Engineer: The target is a C2 domain-containing protein from Dictyostelium.

Target sequence: MGKDQPKQEFKFGLYQGQVYEAQDLNGKADPFVQVKAIETDGSHSKVLFKSTVKKATLTPAWNEYGKIKVKDYVNDLIVELYDEDLLKNDFIGRQVINMGRVRSGIFDELIKFEDDKNCVKGTVRIKIERN

Starting minibinder: NSPSMAEIDAVFAQIKPVTEEMFRVRKALKRVQASGGGSERERRRAARRLRRQLRALRAQLLELRQQLEELNNQ

Structure prediction before any mutation:
């Protein structure tokens, strides 16, 4: 039950980023970022924050902020970078953010988004701080 | 911003125009390769010049990415 554990509220900031283009493609992307919690059983929570889509760019500048509420027992967040498509969004990469680094103070880091082969496919500056 | 984050933002500002120029040069290269305009020799020369530009821009981009990595590890 969600009421058996308290939540903490954080301000999640999403700033400038870079989407690495595919080696053989000459296109741009429509990137957006989602944030979820990793539950104790390894499953992903519902989306805690979703950025706007930045159209036609490999250098998005979101400068967006949102509130996320994270249960006290959560040890990790997962951030995901997508390219929006009309039919199906294309996954670009992900990174795990340890909540110990977040709860200890202000988290302000360049996050490297890795694909399923652990290749960096993008970077985004992310700031997380207690409300 | 912390001082290191301000430096990271400055490097992002340098990456943006390099990325945009790479996109523009790639479009020009595709146009030269697809058009059939001019002589074969002229098309090959133009393509070689554009490929040299892309290599230089990619080297510049990789250096800027390395700078981001170094700043992030401070």
């Amino acid at each position: 039950m969600g009421k058996d554990q308290p939540k903490q509220e954080f301000k999640f900031g999403l700033y400038q980023g870079q989407v690495y283009e595919a080696q053989d493609l000459n296109g741009k992307a429509d990137p957006f970022v989602q944030v979820k919690a990793i539950e104790t059983d390894g499953s992903h929570s519902k989306v805690l924050f979703k950025s706007t889509v930045k159209k036609a760019t490999l250098t998005p500048a979101w400068n967006e902020y949102g509130k996320i509420k994270v249960k006290d027992y959560v040890n990790d967040l997962i951030v995901e970078l997508y390219d929006e498509d009309l039919l199906k969004n294309d996954f670009i990469g992900r990174q795990v953010i340890n909540m110990g680094r977040v709860r200890s103070g202000i988290f302000d880091e360049l996050i490297k988004f890795e694909d399923d082969k652990n290749c960096v496919k993008g970077t985004v500056r992310i700031k997380i701080e207690r409300n | 911003n912390s001082p290191s984050m301000a430096e990271i933002d400055a490097v992002f500002a340098q990456i943006k125009p390099v990325t945009e120029e790479m996109f523009r040069v790639r479009k020009a290269l595709k146009r030269v390769q697809a058009s059939g305009g001019g002589s074969e020799r002229e098309r090959r020369r133009a393509a070689r010049r554009l490929r040299r530009q892309l290599r230089a821009l990619r080297a510049q981009l990789l250096e800027l990415r390395q700078q981001l990595e170094e700043l992030n590890n401070q």

Analyst: All structures and binding changes here come from a computational model, not from measurement.

Engineer: How does L61F with E69Y affect binding? On the binder's second helix, L61 grazes target Q18 and E69 forms a salt bridge with target K112.

Analyst: Very negatively, most likely. The mutant has no reliable bound pose. Losing the charge pair or crowding the interface with aromatic rings could be responsible, but the two mutations can't be separated.

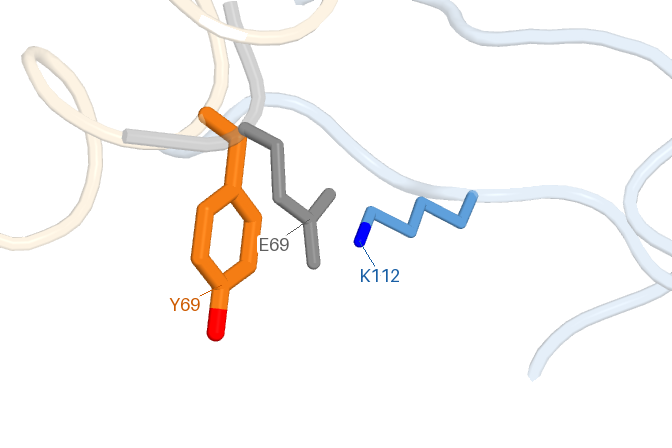
E69Y beside target K112, with the old side chain gray, the new one orange and the target residue blue. In every panel, a dashed line is a polar contact in that particular model; the text counts only contacts that most of the models share.

Engineer: What does R26Y do to affinity? Binder R26, on the first helix, makes a salt bridge with target E21.

Analyst: It raises predicted affinity, and this mutant becomes the parent, the design that further mutations build on. Y26 lies against target D24 and L25 and hydrogen-bonds to the D24 backbone. Binder M22 and F23 gain contacts, though I15 loosens from target Q18. A ring tipped with a hydroxyl may suit this target loop better than a flexible, charged chain.

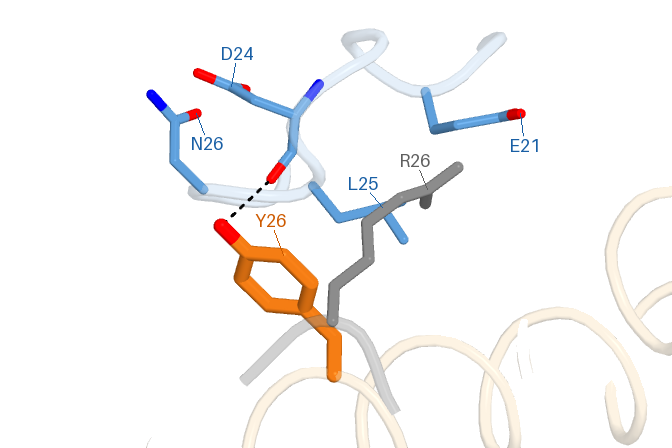
R26Y with target E21, D24, L25 and N26.

Engineer: Does I15M lose or gain affinity? In the parent's first helix, I15 only brushes target Q18 and T59.

Analyst: Neither, by prediction, so the parent stays. M15 settles against target Q18, and binder T19 gains a hydrogen bond to target T59. Binder K16 and F23 lose some packing, however, which may cancel the benefit.

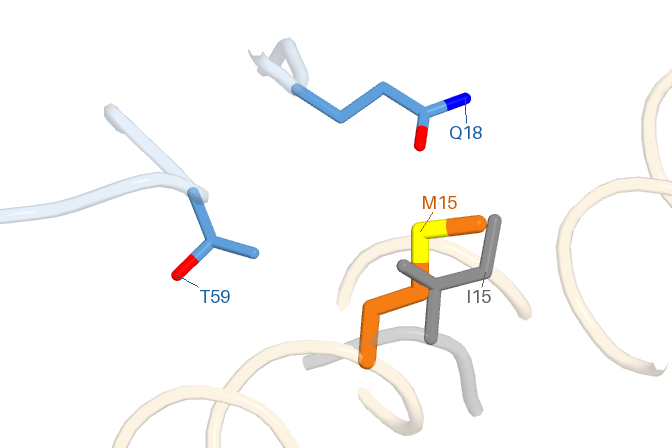
I15M with target Q18 and T59.

Engineer: Might I15M together with K16R bind more poorly? Binder K16 rests against target T59.

Analyst: No, it should bind better, and both mutations enter the parent. M15 again meets target Q18, while R16 hydrogen-bonds to target Q16 and the T59 backbone. Since I15M alone is neutral, K16R makes the difference here, probably because arginine's several hydrogen-bond donors can bridge a strand and a loop.

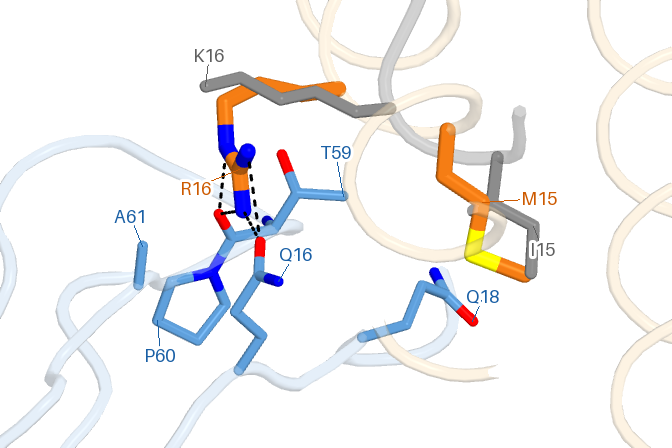
K16R and I15M with target Q16, Q18 and T59.

Engineer: Is binding preserved with G37S and R65M? Binder G37 is in a loop with no stable target contact. R65, on the second helix, hydrogen-bonds to target Q18, leans on Y20 and forms a salt bridge with E21.

Analyst: No, predicted binding drops sharply, and no dependable pose emerges. Losing arginine's polar contacts is a plausible cause, though this pair alone can't establish it.

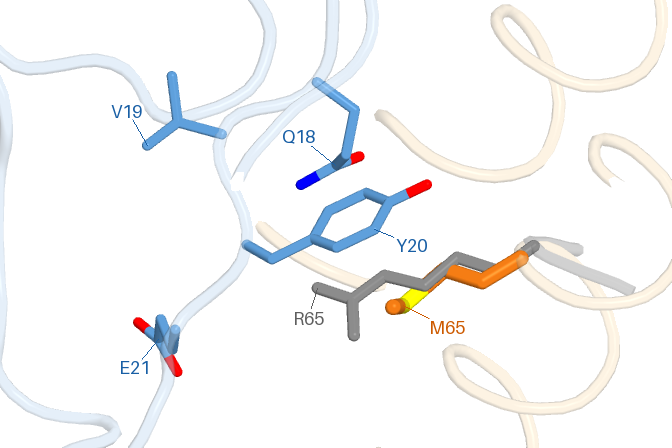
R65M with target Q18, Y20 and E21.

Engineer: What's the verdict on R65M alone?

Analyst: Unfavourable, with much weaker binding predicted and no trustworthy pose. The damage doesn't require G37S. This parent seems to depend on polar contacts that methionine can't supply.

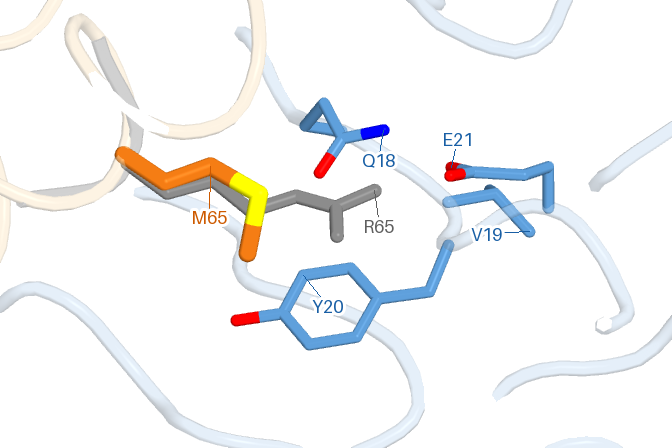
R65M overlaid on the parent's pose, near target Q18, Y20 and E21.

Engineer: What is the impact of R58I with N72M? On the binder's second helix, R58 pairs with target E21 and touches L25, while N72 touches target L110.

Analyst: Strongly negative, most likely. M72 reaches target L110 and K112, but I58 holds no lasting contact, and binder D9 loses its backbone hydrogen bond to target Q16. The missing salt bridge may matter most, although neither mutation is isolated.

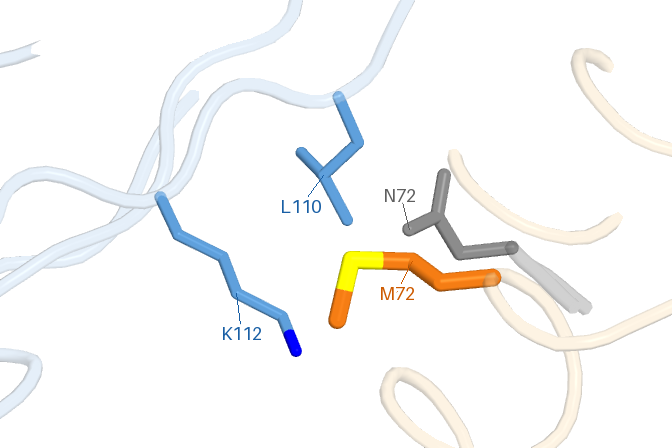
N72M with target L110 and K112.

Engineer: What does K27A with R65M do to affinity? K27, on the binder's first helix, makes no consistent target contact.

Analyst: It lowers predicted affinity greatly. The pose is uncertain, as with R65M alone, so trimming this lysine apparently offers no compensation.

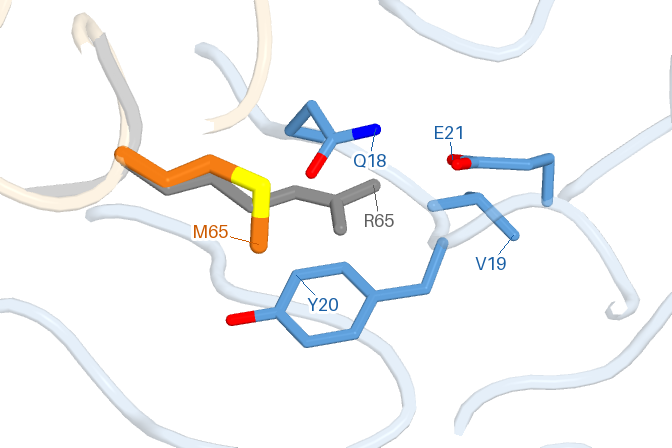
R65M placed on the parent's pose, beside target Q18, Y20 and E21.

Engineer: Does D9S gain or lose affinity? Binder D9, on the first helix, forms a salt bridge with target R125, and its backbone hydrogen-bonds to target Q16.

Analyst: It is expected to lose affinity. S9 hydrogen-bonds to target R125, but a neutral hydroxyl probably holds arginine less firmly than a carboxylate does.

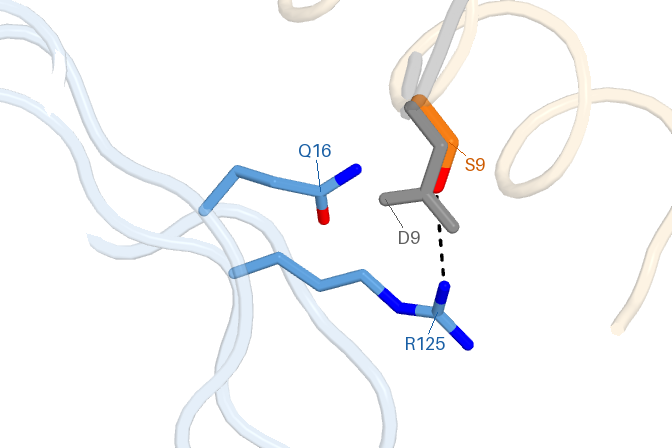
D9S with target Q16 and R125.

Engineer: Might A13D with R65M bind more poorly? A13, on the binder's first helix, is just within reach of target Q16.

Analyst: Yes, poorer binding is expected, though the loss is smaller than with R65M alone. D13 hydrogen-bonds to target Q16, which may partly compensate. M65 lies against target Q18 and Y20, while binder R58 loses its salt bridge to target E21.

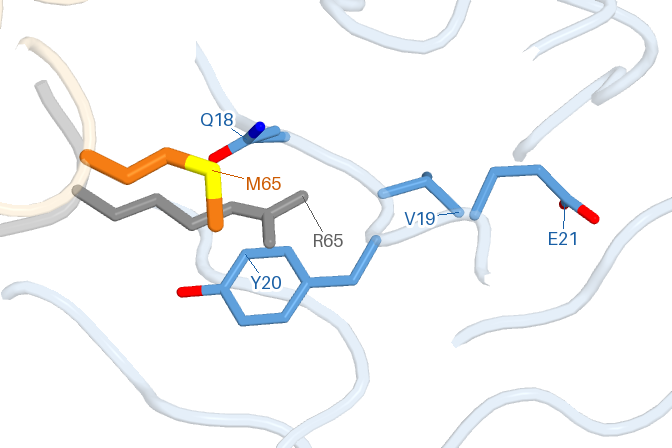
R65M with target Q18, V19, Y20 and E21.

Engineer: Is binding preserved with R41S? Binder R41, on the second helix, has no regular partner on the target.

Analyst: Yes, essentially preserved in the prediction. S41 doesn't engage the target either, which probably explains it. The parent is kept.

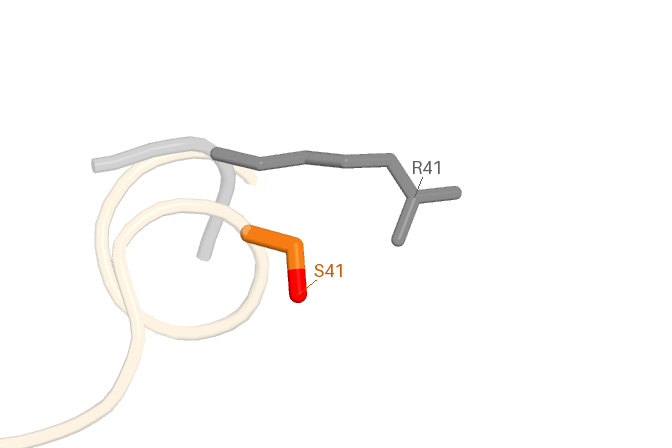
R41S, with no target residue close enough to draw.

Engineer: What's the verdict on G38L with R65M? G38 sits in the binder's loop without a persistent target contact.

Analyst: Unfavourable, with far weaker computed binding. There is no reliable pose to interpret, and R65M alone suffices for a large loss.

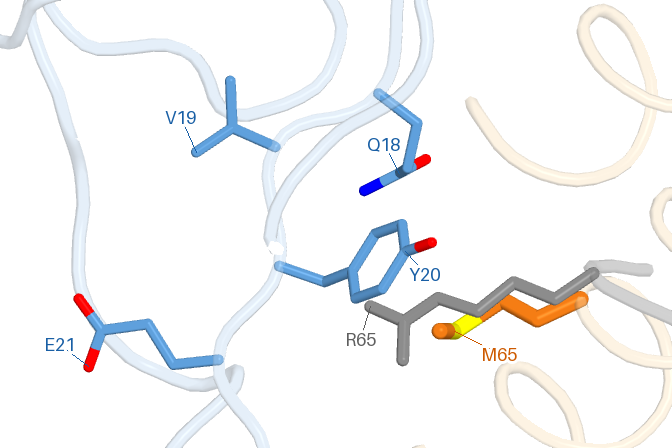
R65M near target Q18, Y20 and E21.

Engineer: How would you describe the impact of M15L? Binder M15 rests on target Q18.

Analyst: Negative, most likely. L15 touches both target Q18 and T59, yet binder D9, T19 and R58 lose contacts. Branched leucine may seat the helix less well than flexible methionine in this parent, although isoleucine and methionine perform alike before K16R is added.

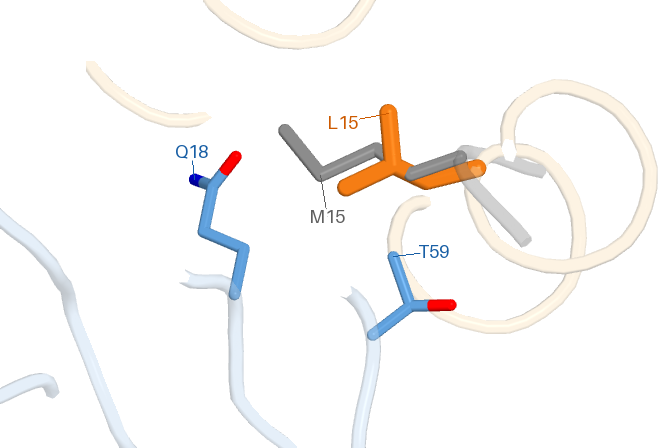
M15L with target Q18 and T59.

Engineer: What does L54M do to affinity? L54, on the binder's second helix, skims target L25.

Analyst: Nothing meaningful; modelled affinity holds steady, and the parent stays. M54 makes no stable contact, suggesting that this peripheral position contributes little.

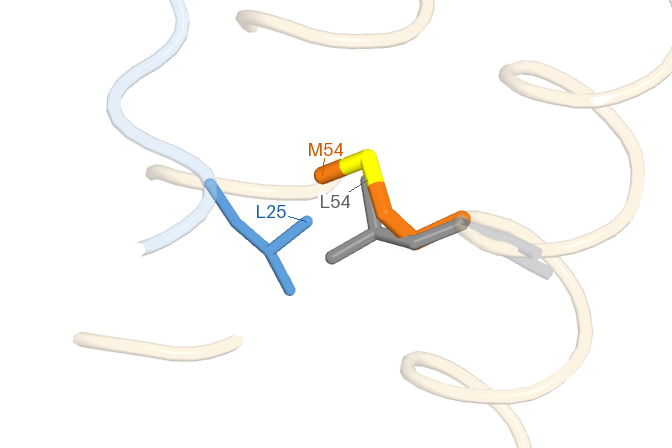
L54M with target L25.

Engineer: Does F23A with R65M lose or gain affinity? F23, on the binder's first helix, lies against target G27 and K28, and R65 still engages target Q18, Y20 and E21.

Analyst: It gains predicted affinity, and both mutations join the parent. A23 keeps contact with target K28, and M65 lies on target Q18 and Y20. Binder F12 now reaches target T123, while R58 loses packing but keeps its salt bridge. Since R65M alone is so damaging in the same parent, F23A accounts for the reversal. Removing the bulky ring may let the helices settle in a way that suits methionine, but the effect of F23A alone is unknown.

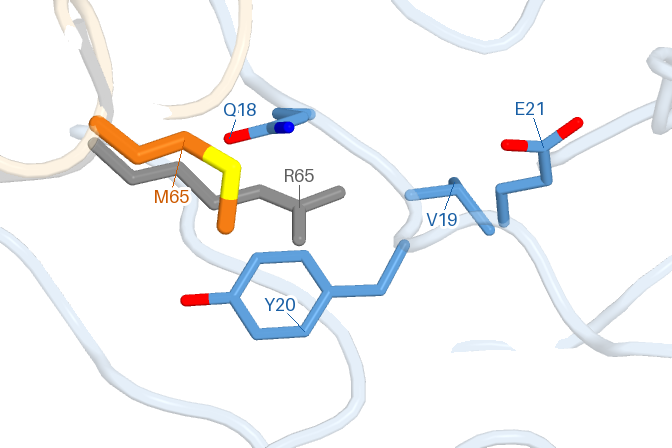
R65M beside target Q18, V19, Y20 and E21.

Engineer: Might M22Q with E63A bind more poorly? Binder M22, on the first helix, grazes target E21, and E63, on the second, has no firm target contact.

Analyst: Yes, much poorer binding is expected. No convincing pose emerges, and the parent's sparse contacts at these positions don't explain the loss.

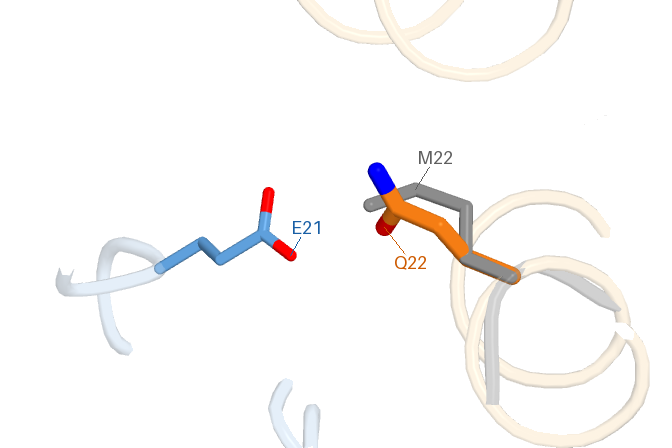
M22Q overlaid on the parent's pose, near target E21.

Engineer: Is binding preserved with F12L and Y26D? On the binder's first helix, F12 covers target Q16, G17, Q18, L110 and T123, while Y26 touches target N26.

Analyst: No, it is predicted to fall steeply, with no dependable pose. Leucine may underfill the broad patch beneath phenylalanine, and aspartate brings negative charge near target E21 and D24. Either or both could be responsible.

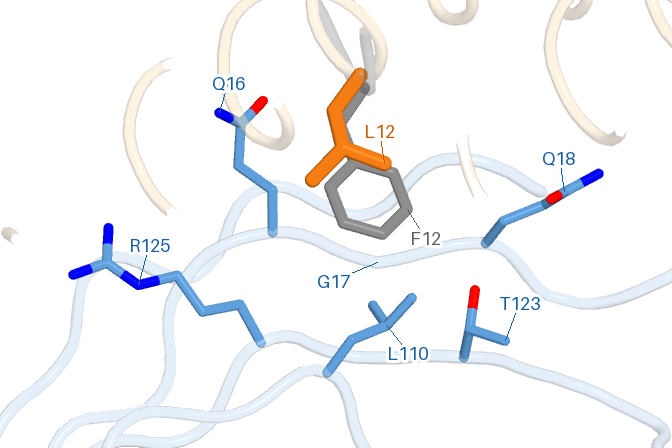
F12L placed on the parent's pose, with target Q16, G17, Q18, L110 and T123.

Engineer: What's the verdict on R58D with E69L? Binder R58 and E69 form salt bridges with target E21 and K112, respectively.

Analyst: Unfavourable, with far weaker binding predicted and an uncertain pose. Neither new side chain can keep its salt bridge, and D58 may repel target E21, but their shares of the loss are unknown.

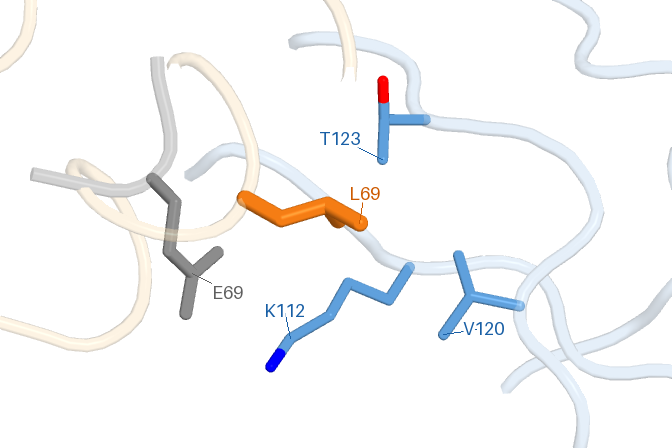
E69L with target K112, V120 and T123.

Engineer: Which design is best overall?

Analyst: The parent carrying I15M, K16R, F23A, R26Y and R65M, which is predicted to bind far better than the start, with a confidently modelled interface.

Its sequence: NSPSMAEIDAVFAQMRPVTEEMARVYKALKRVQASGGGSERERRRAARRLRRQLRALRAQLLELMQQLEELNNQ

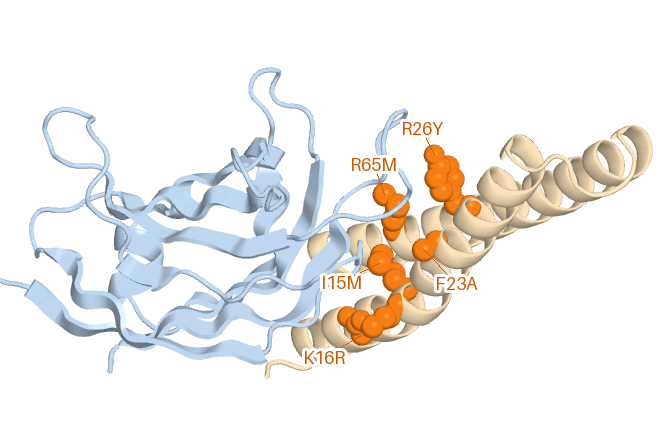
The final complex, with the target pale blue, the binder pale orange and the side chains that differ from the start as orange spheres.

Engineer: What does this target want from a binder?

Analyst: The predictions favour a first helix spanning the target's strands and loops. Binder F12 lays a ring across the strands, flexible M15 meets target Q18, R16 hydrogen-bonds to target Q16 and T59, and aromatic Y26 rests on the loop at target N26. Binder I8 and L68 add hydrophobic contact with target L110.

They also favour complementary charges: acids at binder 9 and 69 for target R125 and K112, and arginine at binder 58 for target E21, although only position 9 is tested alone. Binder positions 23 and 65 are best chosen together, with arginine at 65 preferred alongside F23, and methionine doing well alongside the small A23.

The predictions argue against removing those charge pairs, putting leucine at binder 15, or introducing R65M by itself. The pairs F12L with Y26D and M22Q with E63A are also disfavoured, the latter showing that residues with little target contact aren't always safe to change.